# Minibinder variants against a Prevotella diguanylate cyclase

The target is a diguanylate cyclase from Prevotella, possibly one domain of it; enzymes of this family make the bacterial signal cyclic di-GMP. The binder is an 80-residue minibinder.

Target sequence: MDPQKITKAVSLQKTITELSIFKERLTEHVFSLERRMLNEVKESSYEEETKKVLSLLIHKHLENMEEDLYFEILKYKNFLYGL

Starting design: DELEAIAKFLIYYFIEFFDEFLEELDGKDRHVERAGDDHGFEFPEEARDVIRRFFRRQLKKFRFFFIKRFRRSRRRRRRR

This is the structural model for those sequences.
Amino acid sequence: MDPQKITKAVSLQKTITELSIFKERLTEHVFSLERRMLNEVKESSYEEETKKVLSLLIHKHLENMEEDLYFEILKYKNFLYGL
Amino acid sequence: DELEAIAKFLIYYFIEFFDEFLEELDGKDRHVERAGDDHGFEFPEEARDVIRRFFRRQLKKFRFFFIKRFRRSRRRRRRR
């Protein structure tokens, strides 16, 4: 492997490692964020059906956010492996 | 109306969460703002820049999905 490919691979690995640490930290805090958002909905004066819709939207979007980050990291892993 | 107001409040929580997270990451390691080690590498950005871009996309999705969904439902509702 030539020196430029080695340098590129090391840089990609560092980025992947940092993103993976970020993902673990995000996962820990998303649970807290979701609970705070759901509590705000629970304490609102809205109808129960509206509260259910809001709660589902909150959960769905936070779940999608974590999934999106997983695929973002996978994109960089694929770049590394294609070297 | 009231549904749209609470959705905006939830978006505010989301923004504060991201701002706190980005601030934590920026304070952790700032000597890497000019990553010259990536010379000749086509990988677009450092991990922090990737994270910032990711959050901006998520905020955009969160804002538009919550606001548009409720505004569209209200606009298209038939008055009976």
């Amino acid at each position: 492997m030539d020196p430029q490919k080695i340098t590129k691979a090391v840089s990609l690995q560092k980025t992947i490692t940092e993103l993976s640490i970020f993902k673990e930290r995000l996962t820990e805090h998303v649970f807290s964020l979701e609970r705070r958002m759901l509590n705000e909905v629970k304490e609102s004066s809205y109808e129960e059906e509206t509260k259910k819709v809001l709660s589902l939207l909150i959960h769905k979007h936070l779940e999608n956010m974590e999934e999106d980050l997983y695929f973002e990291i996978l994109k960089y892993k694929n770049f590394l492996y294609g070297l | 109306d009231e549904l749209e107001a609470i959705a905006k409040f939830l978006i505010y929580y989301f923004i504060e969460f991201f701002d706190e997270f980005l601030e934590e990451l920026d304070g952790k390691d700032r000597h890497v703002e000019r990553a010259g080690d990536d010379h000749g590498f086509e990988f677009p950005e450092e991990a922090r820049d990737v994270i910032r871009r990711f959050f901006r996309r998520q905020l955009k999705k969160f804002r538009f999905f919550f606001i548009k969904r409720f505004r569209r439902s209200r606009r298209r509702r038939r008055r009976r």

All structures and outcomes here are computed, not measured, so experiments could disagree with them.

## The site

The target presents a mostly helical surface. Nonpolar residues (L26, L33, M37, L57, I58, M65) are mixed with charged ones (R25, E40, D68, E72), with H29, H61, Y46 and Y76 among them.

The binder lays two helices on it. In helix 1, F14, F17, F18 and F21 pack on the target's nonpolar residues, the backbones of E2 and L3 hydrogen-bond to the target's Y46, and E24 forms a salt bridge with its R25. In helix 2, F54, F62, F65, F66 and F70 pack on the target, while R57 and K61 form salt bridges with its E72 and D68.

Each variant is compared with the baseline, the best design so far. Mutations are carried forward only when the variant is predicted to beat it.

## F17L and F41V

Upon F17L and F41V, both in the binder's helices, the complex with the target is predicted to form less readily. The baseline stays. F17 packs on the target's L26, H29 and L33, whereas F41 has no steady contact with it. The variant has no reliable modelled pose, so its new contacts can't be read. Leucine's smaller, non-aromatic side chain possibly fills the space at 17 less well, but the pair doesn't separate the two effects.

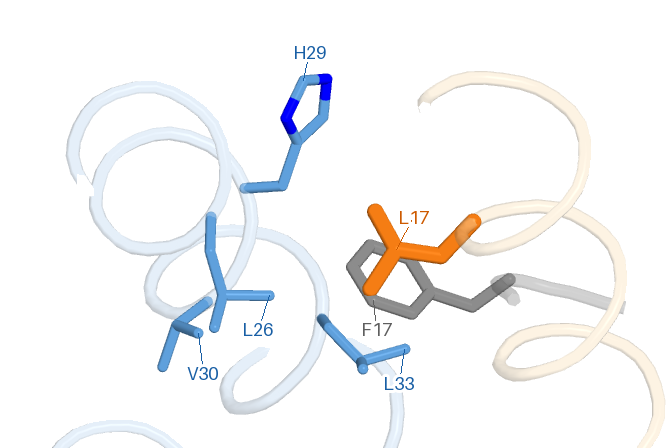
F17L in helix 1 of the binder, with the target's L26, H29, V30 and L33 (old side chain gray, new one orange, target blue). Here and below, any dashes link polar atoms that lie close in one sampled model; a bond that most other predictions lack is treated as absent in the text.

## F18Y

The F18Y variant's predicted binding to the target falls far below the baseline's, so F18 stays. This helix 1 residue packs on the target's M65. Tyrosine keeps the ring and adds a hydroxyl, which may be unwelcome beside a nonpolar methionine. That one contact hardly accounts for so large a drop, and the model gives no dependable placement for Y18.

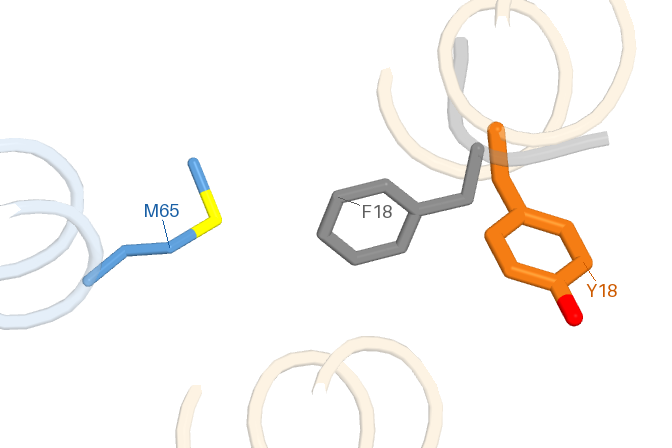
F18Y in helix 1 of the binder, beside the target's M65.

## R53T and F62L

After R53T and F62L, both in helix 2, the binder is predicted to show a loss in affinity relative to the baseline, which is kept. R53 hydrogen-bonds to the target's Y76, and F62 packs on its M37 and H61. Threonine is probably too short to replace arginine's reach to Y76. With the variant's pose unresolved, the loss can't be divided between the mutations.

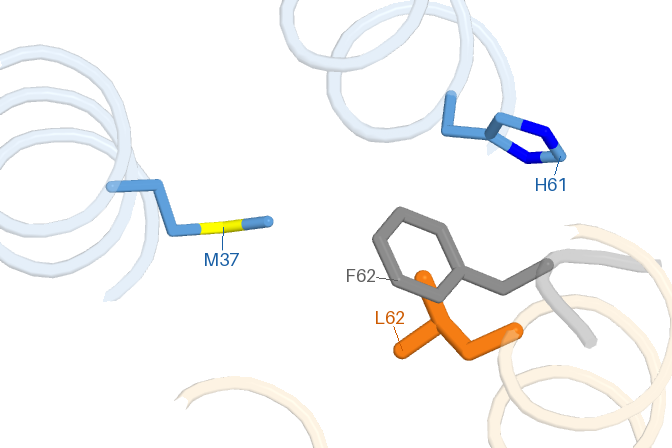
F62L in helix 2 of the binder, with the target's M37 and H61.

## F14K and F66K

Predicted affinity annotation (F14K, F66K): steep decline from the baseline, which remains unchanged. F14 in helix 1 packs on the target's L33, M37 and M65; F66 in helix 2 packs on its L57, I58 and H61. Lysine's charge is likely a poor match for L57 and I58. No trustworthy pose shows where either lysine goes, and the share of each in the loss is unknown.

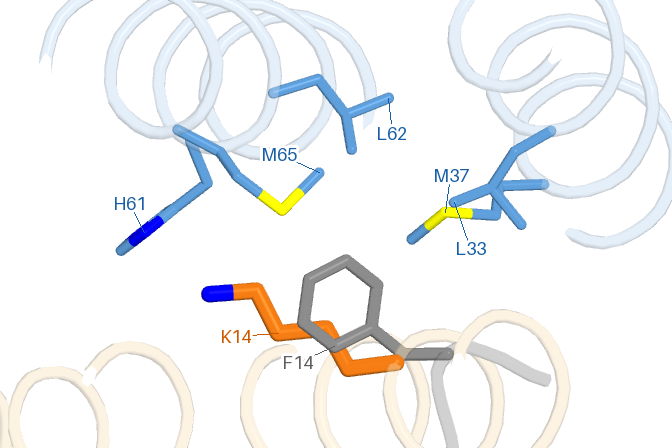
F14K in helix 1 of the binder, with the target's L33, M37, H61, L62 and M65.

## F21Q and R69Y

Upon F21Q in helix 1 and R69Y in helix 2, the complex is predicted to form about as readily as before, and the baseline is retained. F21 packs on the target's F22, R25, L26 and H29; Q21 keeps only H29. R69 has no steady contact, while Y69 packs on the target's V53. That new aromatic contact may offset part of what glutamine gives up. Elsewhere, the binder's Y13 gains the target's M37, but F66 loses I58 and F70 loses L54 and L57.

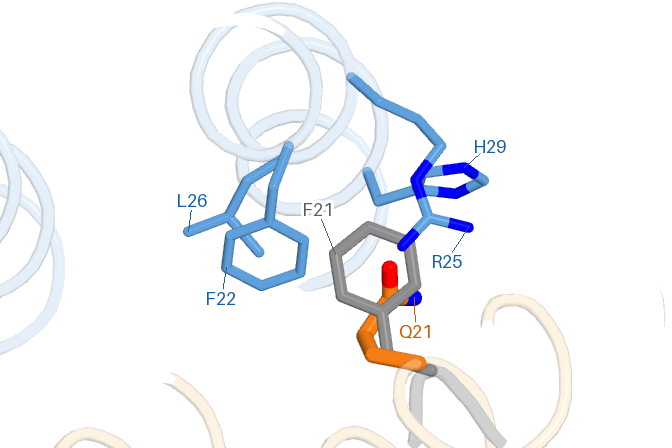
F21Q in helix 1 of the binder, with the target's F22, R25, L26 and H29.

## F62R

The F62R variant's predicted binding to the target roughly parallels the baseline's, so F62 stays. In helix 2, F62 packs on the target's M37 and H61. R62 gives up M37 but still packs on H61, hydrogen-bonds to both its side chain and its backbone, and forms a salt bridge with D68. These polar contacts plausibly compensate for the lost ring. Other shifts go both ways: the binder's Y13 and P44 gain the target's M37 and K14, while L3 loses its backbone hydrogen bond to Y46, F14 loses M65 and A47 loses L19.

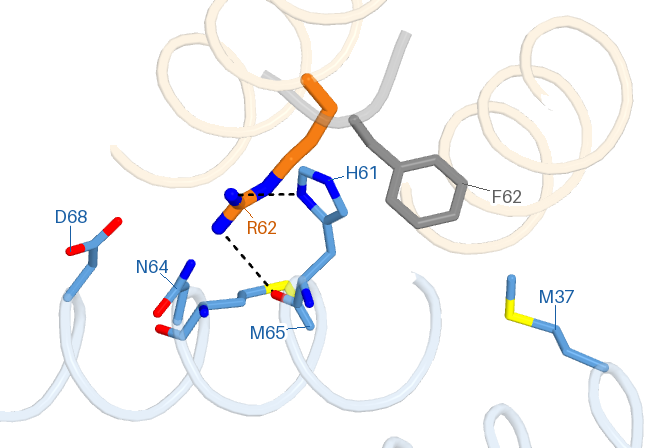
F62R in helix 2 of the binder, with the target's M37, H61, N64, M65 and D68.

## D38H and P44F

After D38H in the loop and P44F in helix 2, the binder is predicted to show a large loss in affinity relative to the baseline, which stands. Neither original residue has a steady contact with the target, and the variant's placement is too uncertain to interpret. The contacts therefore don't explain the result. Disturbance of the binder's own fold is possible, but nothing here shows it.

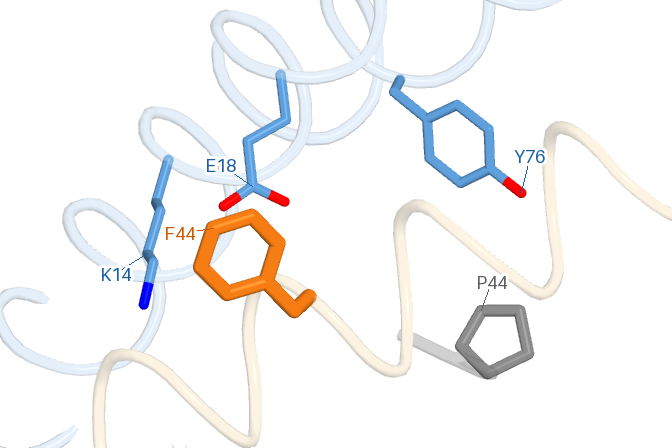
P44F in helix 2 of the binder, laid onto the earlier design's pose, with the target's K14, E18 and Y76.

## Q58N

Predicted affinity annotation (Q58N): improvement over the baseline. N58 is carried forward. In helix 2, both Q58 and N58 pack on the target's M65 and hydrogen-bond to its D68. Asparagine has the same amide on a shorter side chain, which probably lets it preserve both contacts. Nearby, the binder's E46 gains packing and a hydrogen bond with the target's Y76, and F54 gains F22, while K61 loses its salt bridge with D68. Which change drives the improvement is unclear.

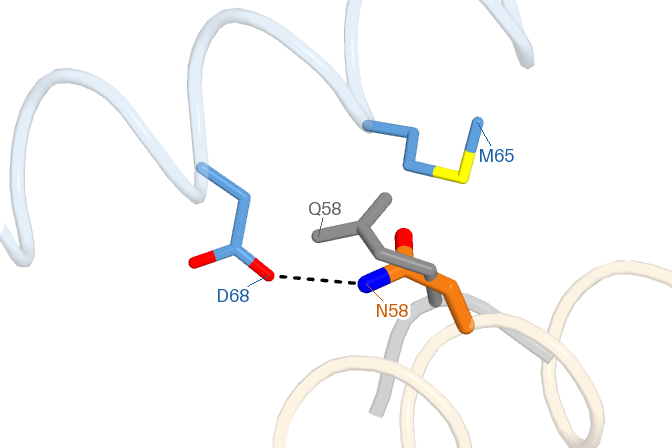
Q58N in helix 2 of the binder, with the target's M65 and D68.

## F66L

Upon F66L in helix 2, the complex is predicted to form less readily, and F66 stays. F66 packs on the target's L57 and I58; L66 reaches only L57. The smaller side chain likely covers less of this nonpolar patch. The binder's E46 also loses Y76 and F65 loses H61. Gains at I6 (packing on L54), N58 (a backbone hydrogen bond to H61) and K61 (a salt bridge with D68) don't rescue the prediction.

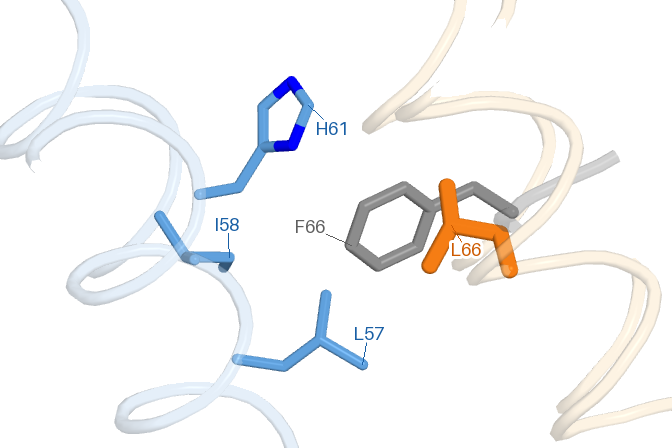
F66L in helix 2 of the binder, with the target's L57, I58 and H61.

## Y13W and F62N

The predicted binding of the variant with Y13W in helix 1 and F62N in helix 2 falls far short of the baseline's, which is kept. Y13 packs on the target's R36 and E40 and hydrogen-bonds to E40; F62 packs on M37 and H61. Tryptophan's extra bulk may be hard to accommodate at 13. The model settles on no clear pose, however, and asparagine at 62 could equally be responsible.

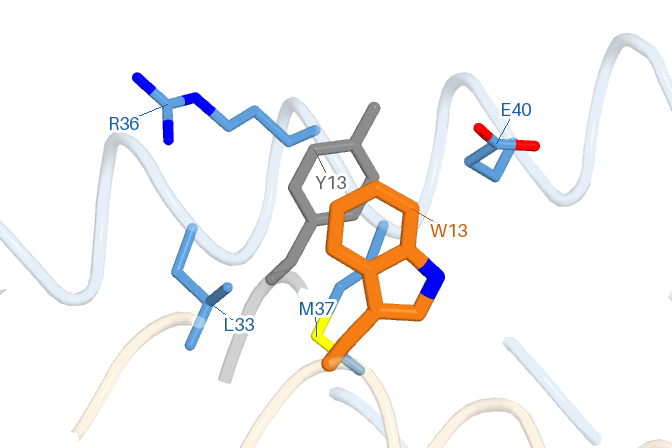
Y13W in helix 1 of the binder, with the target's L33, R36, M37 and E40.

## F9L and F62Y

After F9L in helix 1 and F62Y in helix 2, the binder is predicted to show a loss in affinity relative to the baseline, which is unchanged. Position 9 makes only marginal contact with the target's E40 either way, and Y62 keeps M37 and H61. The direct contacts thus don't explain the decline. Around D68, the binder's R57 and N58 lose their polar contacts while K61 gains a salt bridge; I6 also gains L54 and a backbone hydrogen bond to Y46.

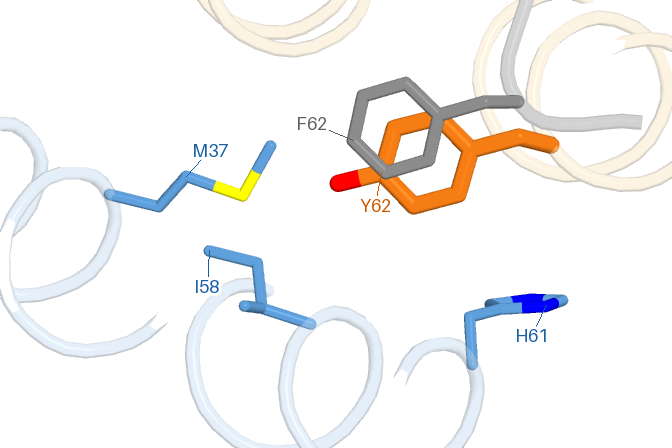
F62Y in helix 2 of the binder, with the target's M37, I58 and H61.

## F14E and F21L

Predicted affinity annotation (F14E, F21L): improvement over the baseline. Both helix 1 mutations are carried forward. F14 packs on the target's L33, L62 and M65; E14 instead packs on H61 and hydrogen-bonds to it. An acidic side chain plausibly suits that histidine better than lysine would. F21 packs on F22, R25 and H29, and L21 trades H29 for L26. The binder's K61 regains its salt bridge with D68, I6 gains L54 and L25 gains F22, though E46 loses Y76 and F54 loses L26. The pair shares the credit.

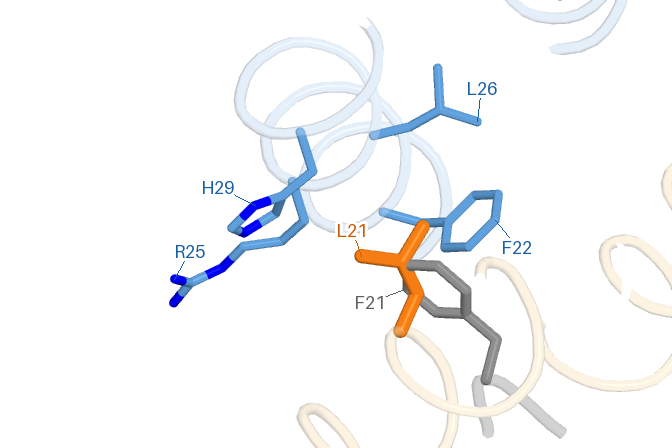
F21L in helix 1 of the binder, with the target's F22, R25, L26 and H29.

## Y13M and V50I

Upon Y13M in helix 1 and V50I in helix 2, the complex is predicted to form more readily, and both mutations join the baseline. Y13 packs on the target's M37 and E40 and hydrogen-bonds to E40. M13 gives up that bond but packs on R36, M37 and E40. Its nonpolar side chain is probably a good partner for M37. I50 keeps V50's contacts with L19 and Y76. The binder's I6 loses E40 and L25 loses F22. Neither mutation is tested alone.

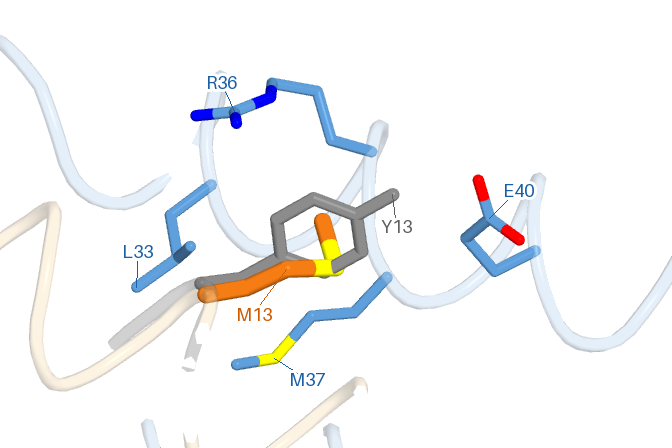
Y13M in helix 1 of the binder, with the target's L33, R36, M37 and E40.

## I6F and F43V

The predicted binding of the variant with I6F in helix 1 and F43V in helix 2 roughly parallels the baseline's, so neither mutation is carried forward. I6 packs on the target's V41, Y46 and L54; F6 keeps these and adds E40. F43 packs on K14, and V43 adds T15. Both replacements remain nonpolar, which may be why so little changes. The binder's E14 also gains M65.

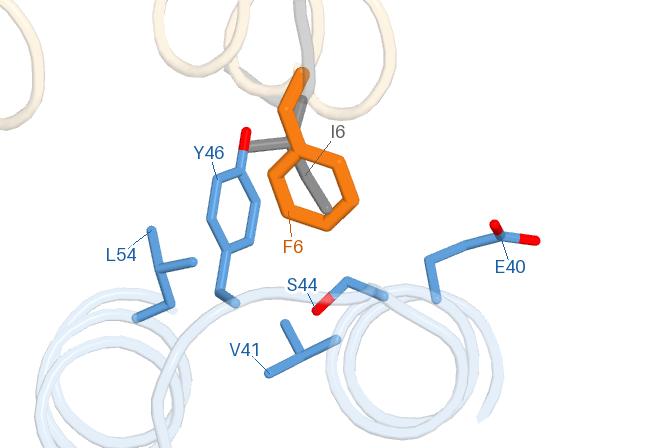
I6F in helix 1 of the binder, with the target's E40, V41, S44, Y46 and L54.

## A47L

After A47L in helix 2, the binder is predicted to show a loss in affinity relative to the baseline, and A47 stays. A47 packs on the target's E18, whereas L47 packs on Y76. The larger side chain possibly crowds its surroundings: the binder's I50 loses L19, F17 loses L26 and L21 loses R25. New contacts from F17 to M65, E24 to H29 and L25 to F22 don't make up the difference.

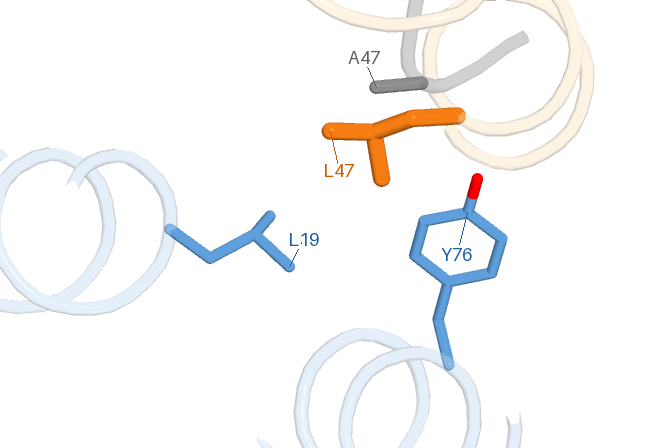
A47L in helix 2 of the binder, with the old binder laid onto the new pose and the target's L19 and Y76.

## A47L and F70L

Predicted affinity annotation (A47L, F70L): decline from the baseline, which is retained. Both mutations are in helix 2. L47 now packs on the target's L19 and Y76 in place of E18. F70 packs on V53 and L54, but L70 only grazes L54, likely because leucine is smaller. The other contact changes match those of A47L alone. Since that mutation is already predicted to be harmful, F70L's own effect remains uncertain.

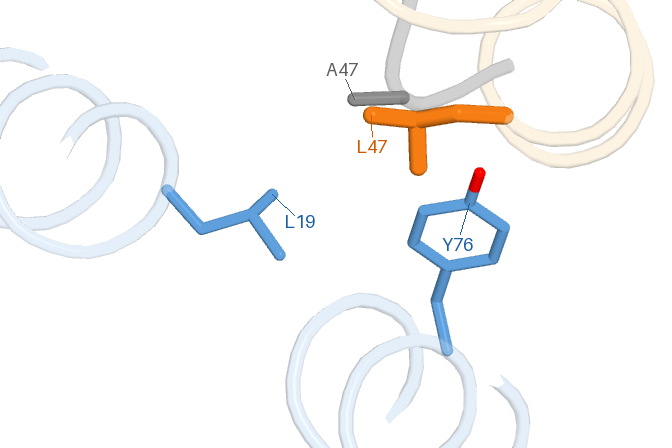
A47L in the variant that also carries F70L, with the old binder laid onto the new pose and the target's L19 and Y76.

## The final design

The overall best design carries Y13M, F14E, F21L, V50I and Q58N, and is predicted to bind far better than the starting design.

Final design: DELEAIAKFLIYMEIEFFDELLEELDGKDRHVERAGDDHGFEFPEEARDIIRRFFRRNLKKFRFFFIKRFRRSRRRRRRR

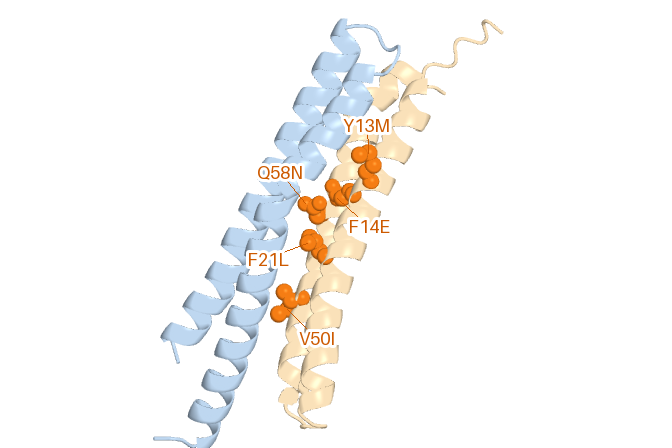
The whole final complex, with the target pale blue, the binder pale orange and the side chains that differ from the start shown as orange spheres.

## What this target wants from a binder

The predictions favor two helices with a nonpolar core and well-placed polar contacts. In helix 1, F18 is the clearest aromatic requirement, since even tyrosine is costly. F17 probably belongs with it, though F17L was tested only alongside F41V. Position 13 seems to favor methionine, 14 glutamate near the target's H61, and 21 leucine, all with the doubt that comes from paired mutations. Position 6 appears to accept isoleucine or phenylalanine.

In helix 2, F66 should stay large and aromatic against the target's L57 and I58, position 47 should stay small, and asparagine suits 58. Isoleucine is a reasonable choice at 50. Position 62 tolerates arginine, which can engage H61 and D68; its other replacements appear only in losing pairs.

The final model also keeps salt bridges from the binder's E24, R57 and K61 to the target's R25, E72 and D68, and backbone hydrogen bonds from E2 and L3 to Y46. These are worth preserving, though none was tested directly. The main things to avoid are lysine in the nonpolar patch, extra bulk at 47, and changes at D38 and P44 made on the assumption that residues without target contacts are free to vary.